User: The target is a DUF192 domain-containing protein from unclassified candidate division NC10.

Target: MMMGRSGIWLVPLMLVALAAPAPPVGGVEVNPPLPTAPMVIAGRVSLTVELARTPEQQIRGLSGRPGLKSGNGMLFVYDRPQPVSIWMKDMRFPLDIVWIRDGRIVKLEKNAPPLTPAGPERIYTATADLVLEVPAGFTGRKRIRVGDMVRASLP

Starting minibinder: MIVEHYGKKIDIDDPDLTVKEKETYKADDRSPVLGLELKSKEGKTYVVFINLDTMEPVSLNTR

Modelled complex:
């Protein structure tokens, strides 16, 4: 028996006992606004990206967000090139997903849809040290291609 | 089964981990992949992917 957990059922009950507001149960955990940085692709496409650096920030990603404005994105930052798997769990809008390694785009997944009960549930993987997520269509409109250079000013 | 998650080895069969989500996905080559969202008693979340044809973690197998 895990002795340190016996109070968990009582603690939530005690929080409710004073009519204290309980957060919505079962809601998707959504990243608060994250610090941003400028980013340039192919020397010509400028965007502003939120930086997801911690495991918690990266697991949450853009899940639960209602959308992003064009020219905004989220950049997932890793300490070394590694396989990075991206899923669309709890996404509310489709994404273009960009894997970057050593300052160059190595994989580009266009129009990855939010998961639906009827559709195939996909996982997208490539070796990268950065992954960029932007609203679907951005990379097509900006003519971004595999092999393009990427520069980001990371603090 | 021991997998690596952000540089740490975790045992996904550890009885102290709670499975919050478990779903099968398709990889780029259409291999079936199990996605697991696990939570520790301390509230830490782990997300791991396992190729079901090989029974190996995707991250380790794709390096």
């Amino acid at each position: 028996m895990m002795m340190g957990r016996s109070g968990i059922w009582l603690v939530p009950l005690m929080l409710v006992a004073l009519a204290a507001p309980a957060p919505p149960v079962g809601g998707v955990e959504v990243n608060p606004p994250l610090p941003t940085a400028p980013m340039v692709i192919a020397g010509r496409v400028s965007l502003t990206v939120e930086l997801a650096r911690t495991p918690e920030q990266q697991i949450r990603g853009l899940s639960g967000r209602p959308g992003l404005k064009s020219g905004n994105g989220m950049l997932f930052v890793y300490d070394r090139p590694q396989p990075v798997s991206i899923w669309m769990k709890d996404m509310r809008f489709p994404l273009d997903i960009v894997w970057i390694r050593d300052g160059r785009i190595v994989k580009l997944e266009k129009n990855a849809p939010p998961l639906t009960p009827a559709g195939p549930e996909r996982i997208y993987t490539a070796t990268a040290d950065l992954v960029l997520e932007v609203p679907a269509g951005f990379t097509g409109r900006k003519r971004i291609r595999v092999g393009d250079m990427v520069r980001a000013s990371l603090p | 089964m021991i997998v690596e998650h952000y540089g740490k080895k975790i045992d996904i069969d550890d009885p102290d981990l709670t499975v919050k989500e478990k779903e099968t996905y398709k990889a780029d080559d259409r291999s079936p992949v199990l996605g697991l969202e696990l939570k520790s008693k301390e509230g830490k979340t782990y997300v791991v992917f396992i190729n079901l044809d090989t029974m190996e973690p995707v991250s380790l197998n794709t390096r």

Advisor: All structures and outcomes here are computed predictions, untested by experiment.

User: Should the binder mutations E21Y/A27W go into affinity maturation?

Advisor: No; they are predicted to undermine binding. E21Y removes a salt bridge to target K89, and A27W adds bulk beside target R122 and I123. No reliable pose emerges, so neither can be singled out.

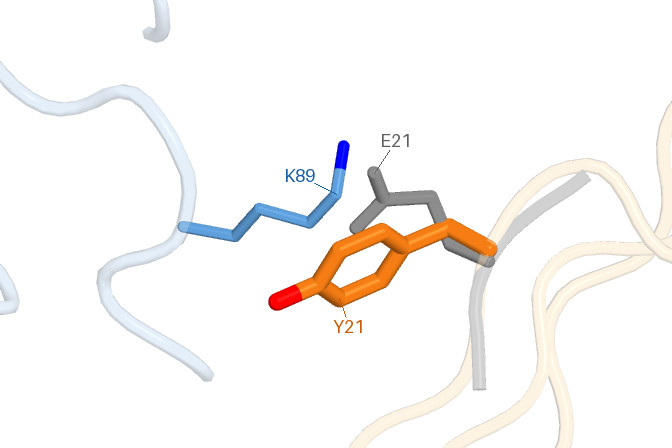
E21Y overlaid on the earlier pose near target K89, with the old side chain gray, the new orange and target residues blue. Only one of the repeated predictions is pictured each time, with dashes for its possible hydrogen bonds; the text goes by what most predictions agree on, which may be fewer bonds.

User: Is Y25N/K41E/R63I worse at binding than the current lead?

Advisor: Yes, it is predicted to be worse. Binder Y25 rests against target W87, E121 and I123, while binder K41 and R63 have no steady partners. Lost packing at 25 is a plausible cause, though this candidate's placement is uncertain.

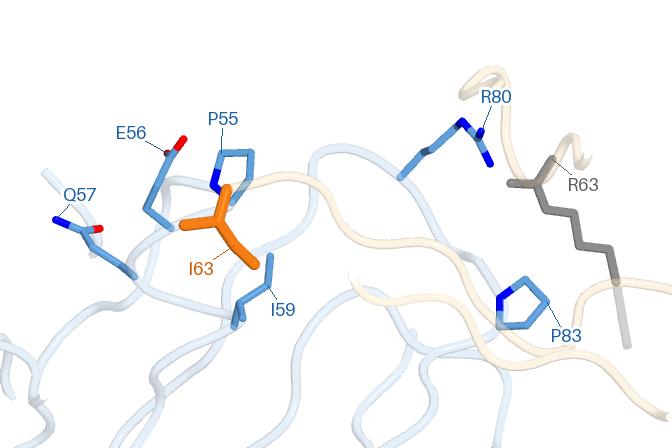
R63I overlaid on the earlier pose near target P55, I59 and P83.

User: True or false: E23N/A27W/R63D would outperform the current lead.

Advisor: False; it is expected to fall far short. E23N removes a negative charge near target E121, which ought to ease repulsion, yet the combination has no dependable pose. The contacts don't explain the drop.

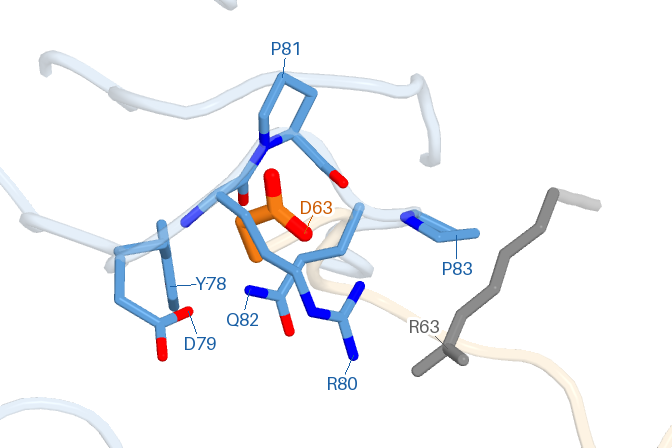
R63D overlaid on the earlier pose near target Y78, R80 and Q82.

User: How would you categorise E21Q/Y25Q?

Advisor: Affinity-reducing, by prediction. The glutamines give up both the charge that pairs with target K89 and the ring that meets target W87 and I123. Either loss could matter, and the pose is unresolved.

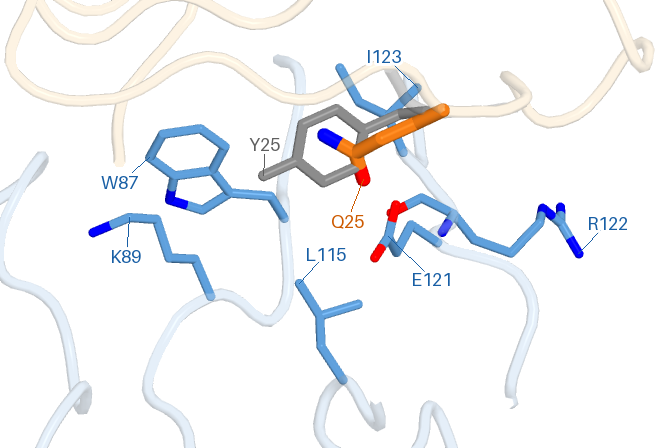
Y25Q overlaid on the earlier pose near target W87, E121 and I123.

User: Should A27V/S59E go forward?

Advisor: No; modelled binding weakens. Binder A27 only grazes target R122 and I123, as binder S59 does target P83. Larger side chains may fit poorly, but without a trustworthy pose that is conjecture.

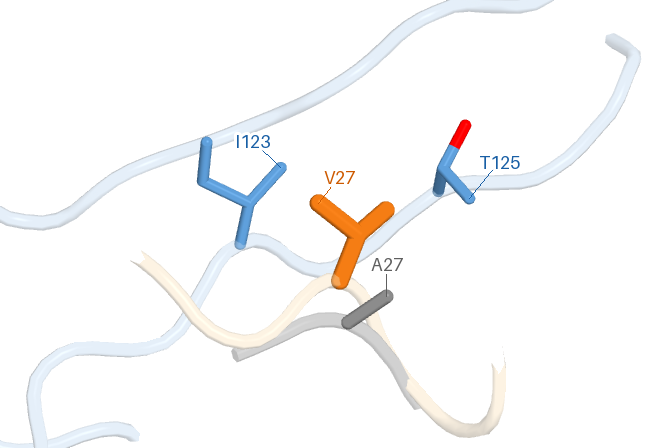
A27V near target I123 and T125.

User: Is K26W/R63L worse than the current lead?

Advisor: Yes, it is computed to be worse, with no settled pose. Binder K26 makes backbone-to-backbone hydrogen bonds with target E121 and I123. Tryptophan could in principle keep those, so the cause is unclear.

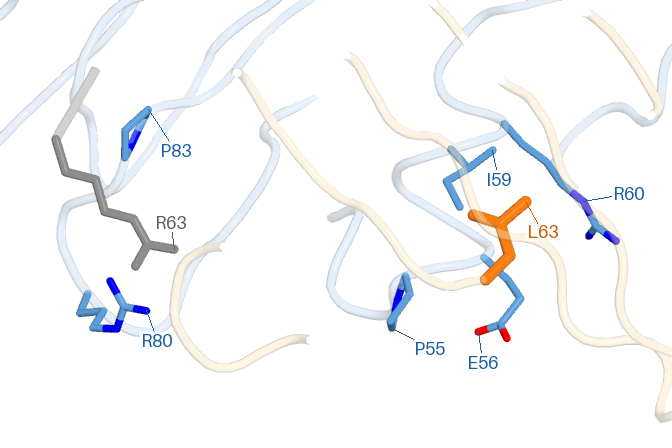
R63L overlaid on the earlier pose near target P55, I59 and R60.

User: True or false: Y25L would outperform the current lead.

Advisor: True, by a large predicted margin, and it becomes the current lead. Leucine keeps tyrosine's contacts with target W87, E121 and I123 and adds target L115 and R122. A compact, branched hydrophobic side chain apparently fits this patch better. Elsewhere, binder Y6, E23 and R63 gain contacts with target I59, W87 and G61, respectively.

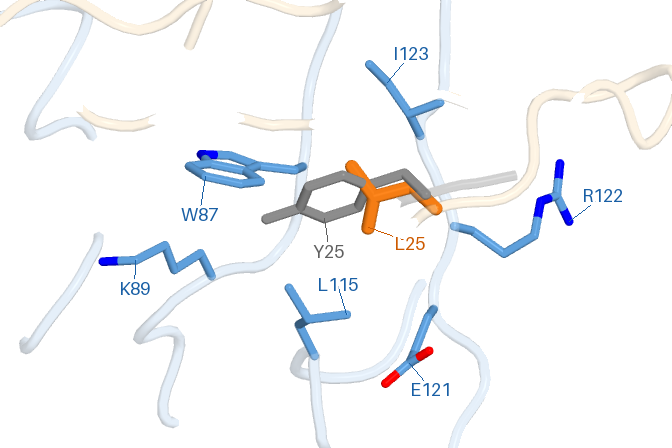
Y25L near target W87, L115, R122 and I123.

User: Categorise F49N/V58T/R63N.

Advisor: Strongly affinity-reducing in the predictions. In the current lead, binder F49 lies against target S85, W87 and I123, binder V58 meets target T125, and binder R63 pairs with target E133. Making the two hydrophobic positions polar probably costs packing, though no reliable pose shows it.

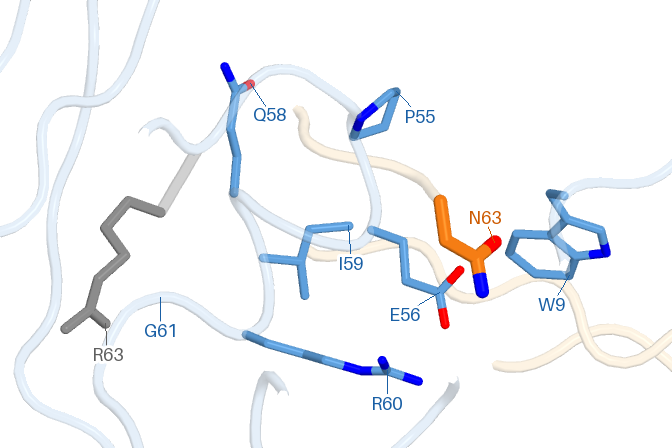
R63N overlaid on the earlier pose near target Q58, I59 and G61.

User: Should N61I/T62I/R63F go into affinity maturation?

Advisor: No; predicted binding falls sharply. N61I loses a hydrogen bond to target Q82, and R63F loses the salt bridge to target E133 and backbone bonds to target S85 and W87. The binder shifts, bringing both new side chains against target I59, while binder I62 merely brushes target P55. The new hydrophobic contacts seem not to repay the losses.

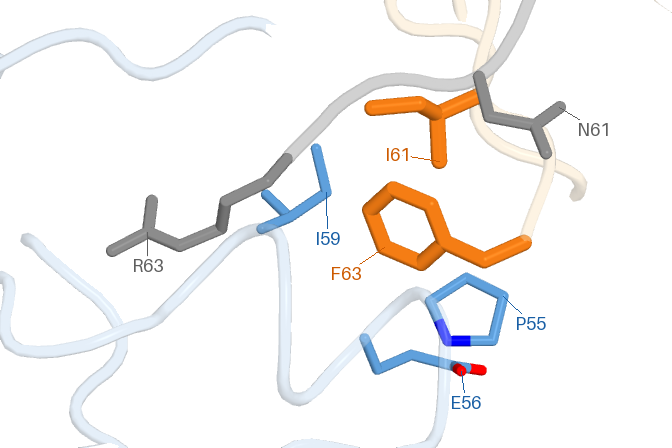
R63F and N61I near target P55, E56 and I59, with the old binder overlaid on the new pose.

User: Is L25N worse at binding than the current lead?

Advisor: Yes, it is predicted to be far worse. This lone mutation replaces the leucine nestled among target W87, L115 and I123, and the binder can no longer be placed with confidence. Asparagine is similar in size but polar, suggesting that hydrophobicity matters here.

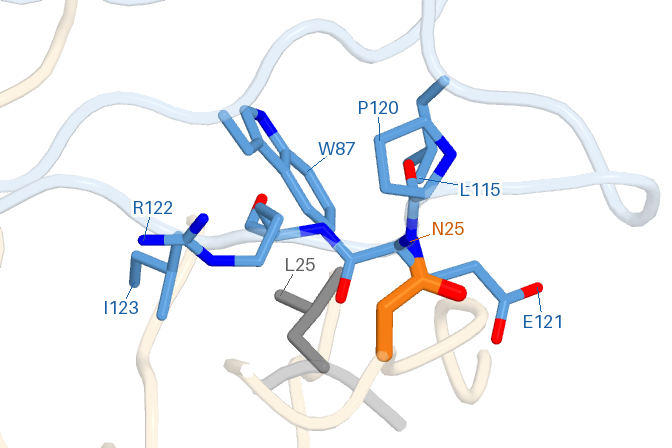
L25N overlaid on the earlier pose near target W87, L115 and I123.

User: True or false: Y6F/L25Y would beat the current lead.

Advisor: False; it is expected to do far worse. Y6F keeps its packing but drops the hydroxyl and the hydrogen bond to target Q58. L25Y gives up target L115 and R122. Undoing Y25L could account for the result alone, so the effect of Y6F stays open.

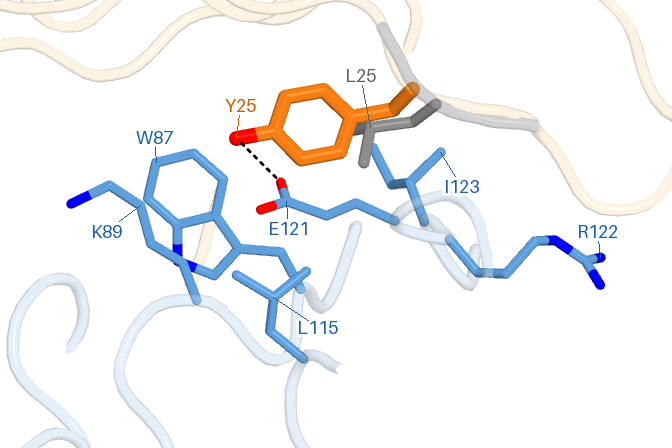
L25Y near target W87, L115, R122 and I123.

User: Categorise K26L/F49L/R63Y.

Advisor: Strongly affinity-reducing, as modelled. The mutations alter a residue paired with the target's backbone, remove the aromatic ring against target W87, and drop the charge facing target E133. The pose is uncertain, and their effects can't be separated.

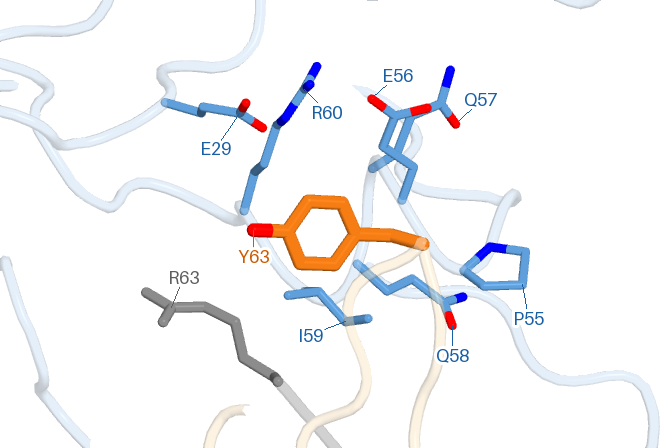
R63Y overlaid on the earlier pose near target P55, Q58 and I59.

User: Should R63A go forward?

Advisor: Optional; predicted binding is about the same, and the current lead stays. Alanine keeps contact with target F76 and a backbone bond to target S85, but loses the rest, including the salt bridge to target E133. For all its contacts, the arginine appears dispensable, so earlier candidates mutated at 63 may have suffered from their other mutations.

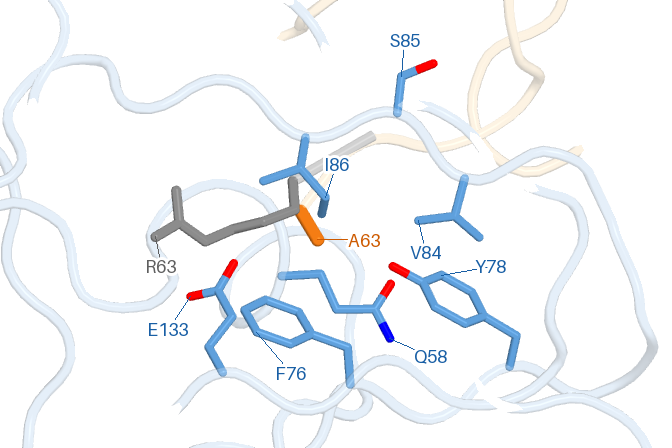
R63A near target F76, S85 and E133.

User: Is E21D/T45L worse than the current lead?

Advisor: No, it is predicted to be better, and both mutations carry forward. Binder D21 forms a salt bridge with target K89, which binder E21 only leaned against after Y25L. Binder L45 packs against target I59 and R60, where threonine just grazed I59. Either could supply the gain. Binder Y6 also moves from the target helix to target R80, Q82 and P83.

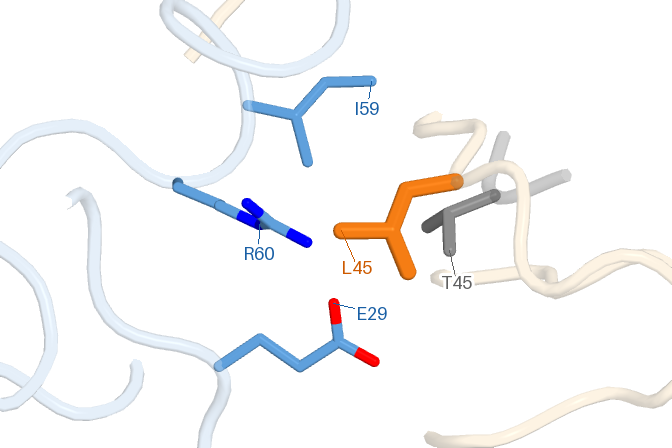
T45L near target E29, I59 and R60.

User: True or false: E23R/Y46A/R63W would outperform the current lead.

Advisor: True, according to the predictions, and it takes over as the current lead. E23R keeps contact with target W87 and L115 while removing a like charge near target E121, a plausible benefit that no candidate isolates. Binder position 46 only skims target I59, before and after. Binder W63 gives up arginine's contacts and just brushes target P55, while binder N61 gains packing with target P55 and a hydrogen bond to target Q58.

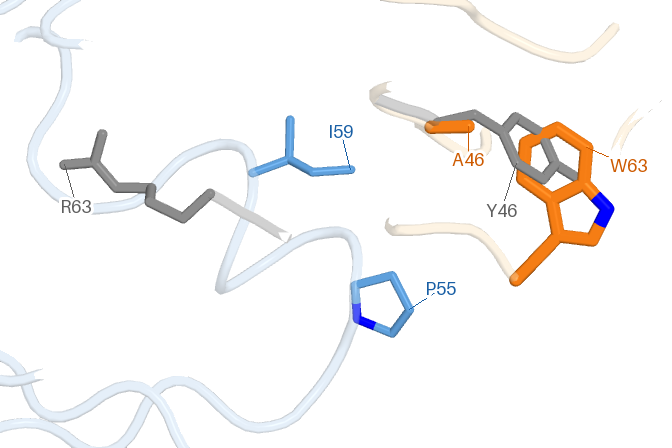
R63W and Y46A near target P55 and I59, with the old binder overlaid on the new pose.

User: Categorise D21N/L25G/L45K.

Advisor: Strongly affinity-reducing, by prediction. D21N loses the salt bridge to target K89, and L25G strips away the packing around target W87, L115 and I123. L45K keeps target I59 and gains a salt bridge to target E29, without rescuing the candidate. Given L25N, the glycine is the likeliest cause, though it isn't tested alone.

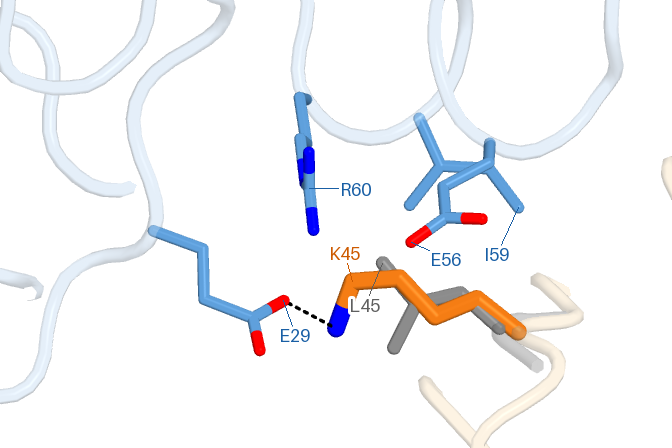
L45K near target E29, E56, I59 and R60.

User: Which candidate is best overall, and what does this target want from a binder?

Advisor: The best carries E21D/E23R/Y25L/T45L/Y46A/R63W and is predicted to bind far better than the start.

Its sequence: MIVEHYGKKIDIDDPDLTVKDKRTLKADDRSPVLGLELKSKEGKLAVVFINLDTMEPVSLNTW

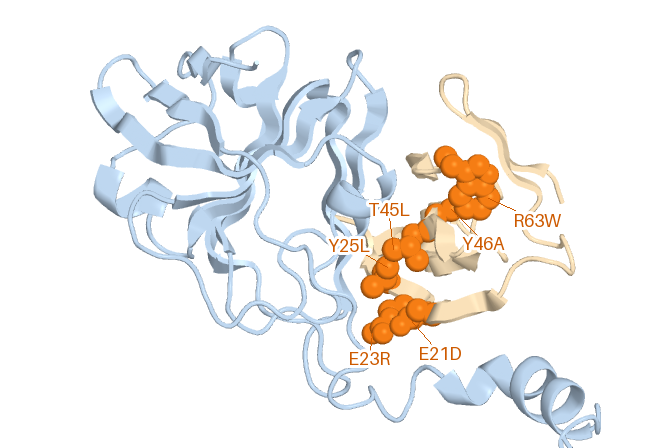
The whole final complex, with the target pale blue, the binder pale orange and side chains that differ from the start as orange spheres.

The predictions favor a hydrophobic center against target W87, L115 and I123. Leucine at binder position 25 has the clearest support, with binder F49 and V33 packing alongside and the backbone of binder K26 pairing with target E121 and I123. Binder L45 and V47 cover a second patch at target I59.

Around these, they favor complementary charges: binder D21 and E37 at target K89, binder D28 at target K107 and R122, binder K39 at target E29, and perhaps arginine over glutamate at binder position 23. Binder S59 and N61 add hydrogen bonds to target S85 and Q58. Beyond position 25, these preferences rest on contacts or combined mutations and are less certain. Binder position 63 appears not to need its arginine.

Above all, the predictions argue against making binder position 25 polar, tiny or as bulky as tyrosine. More tentatively, they disfavor replacing binder F49, enlarging binder A27 or removing the negative charge at binder position 21.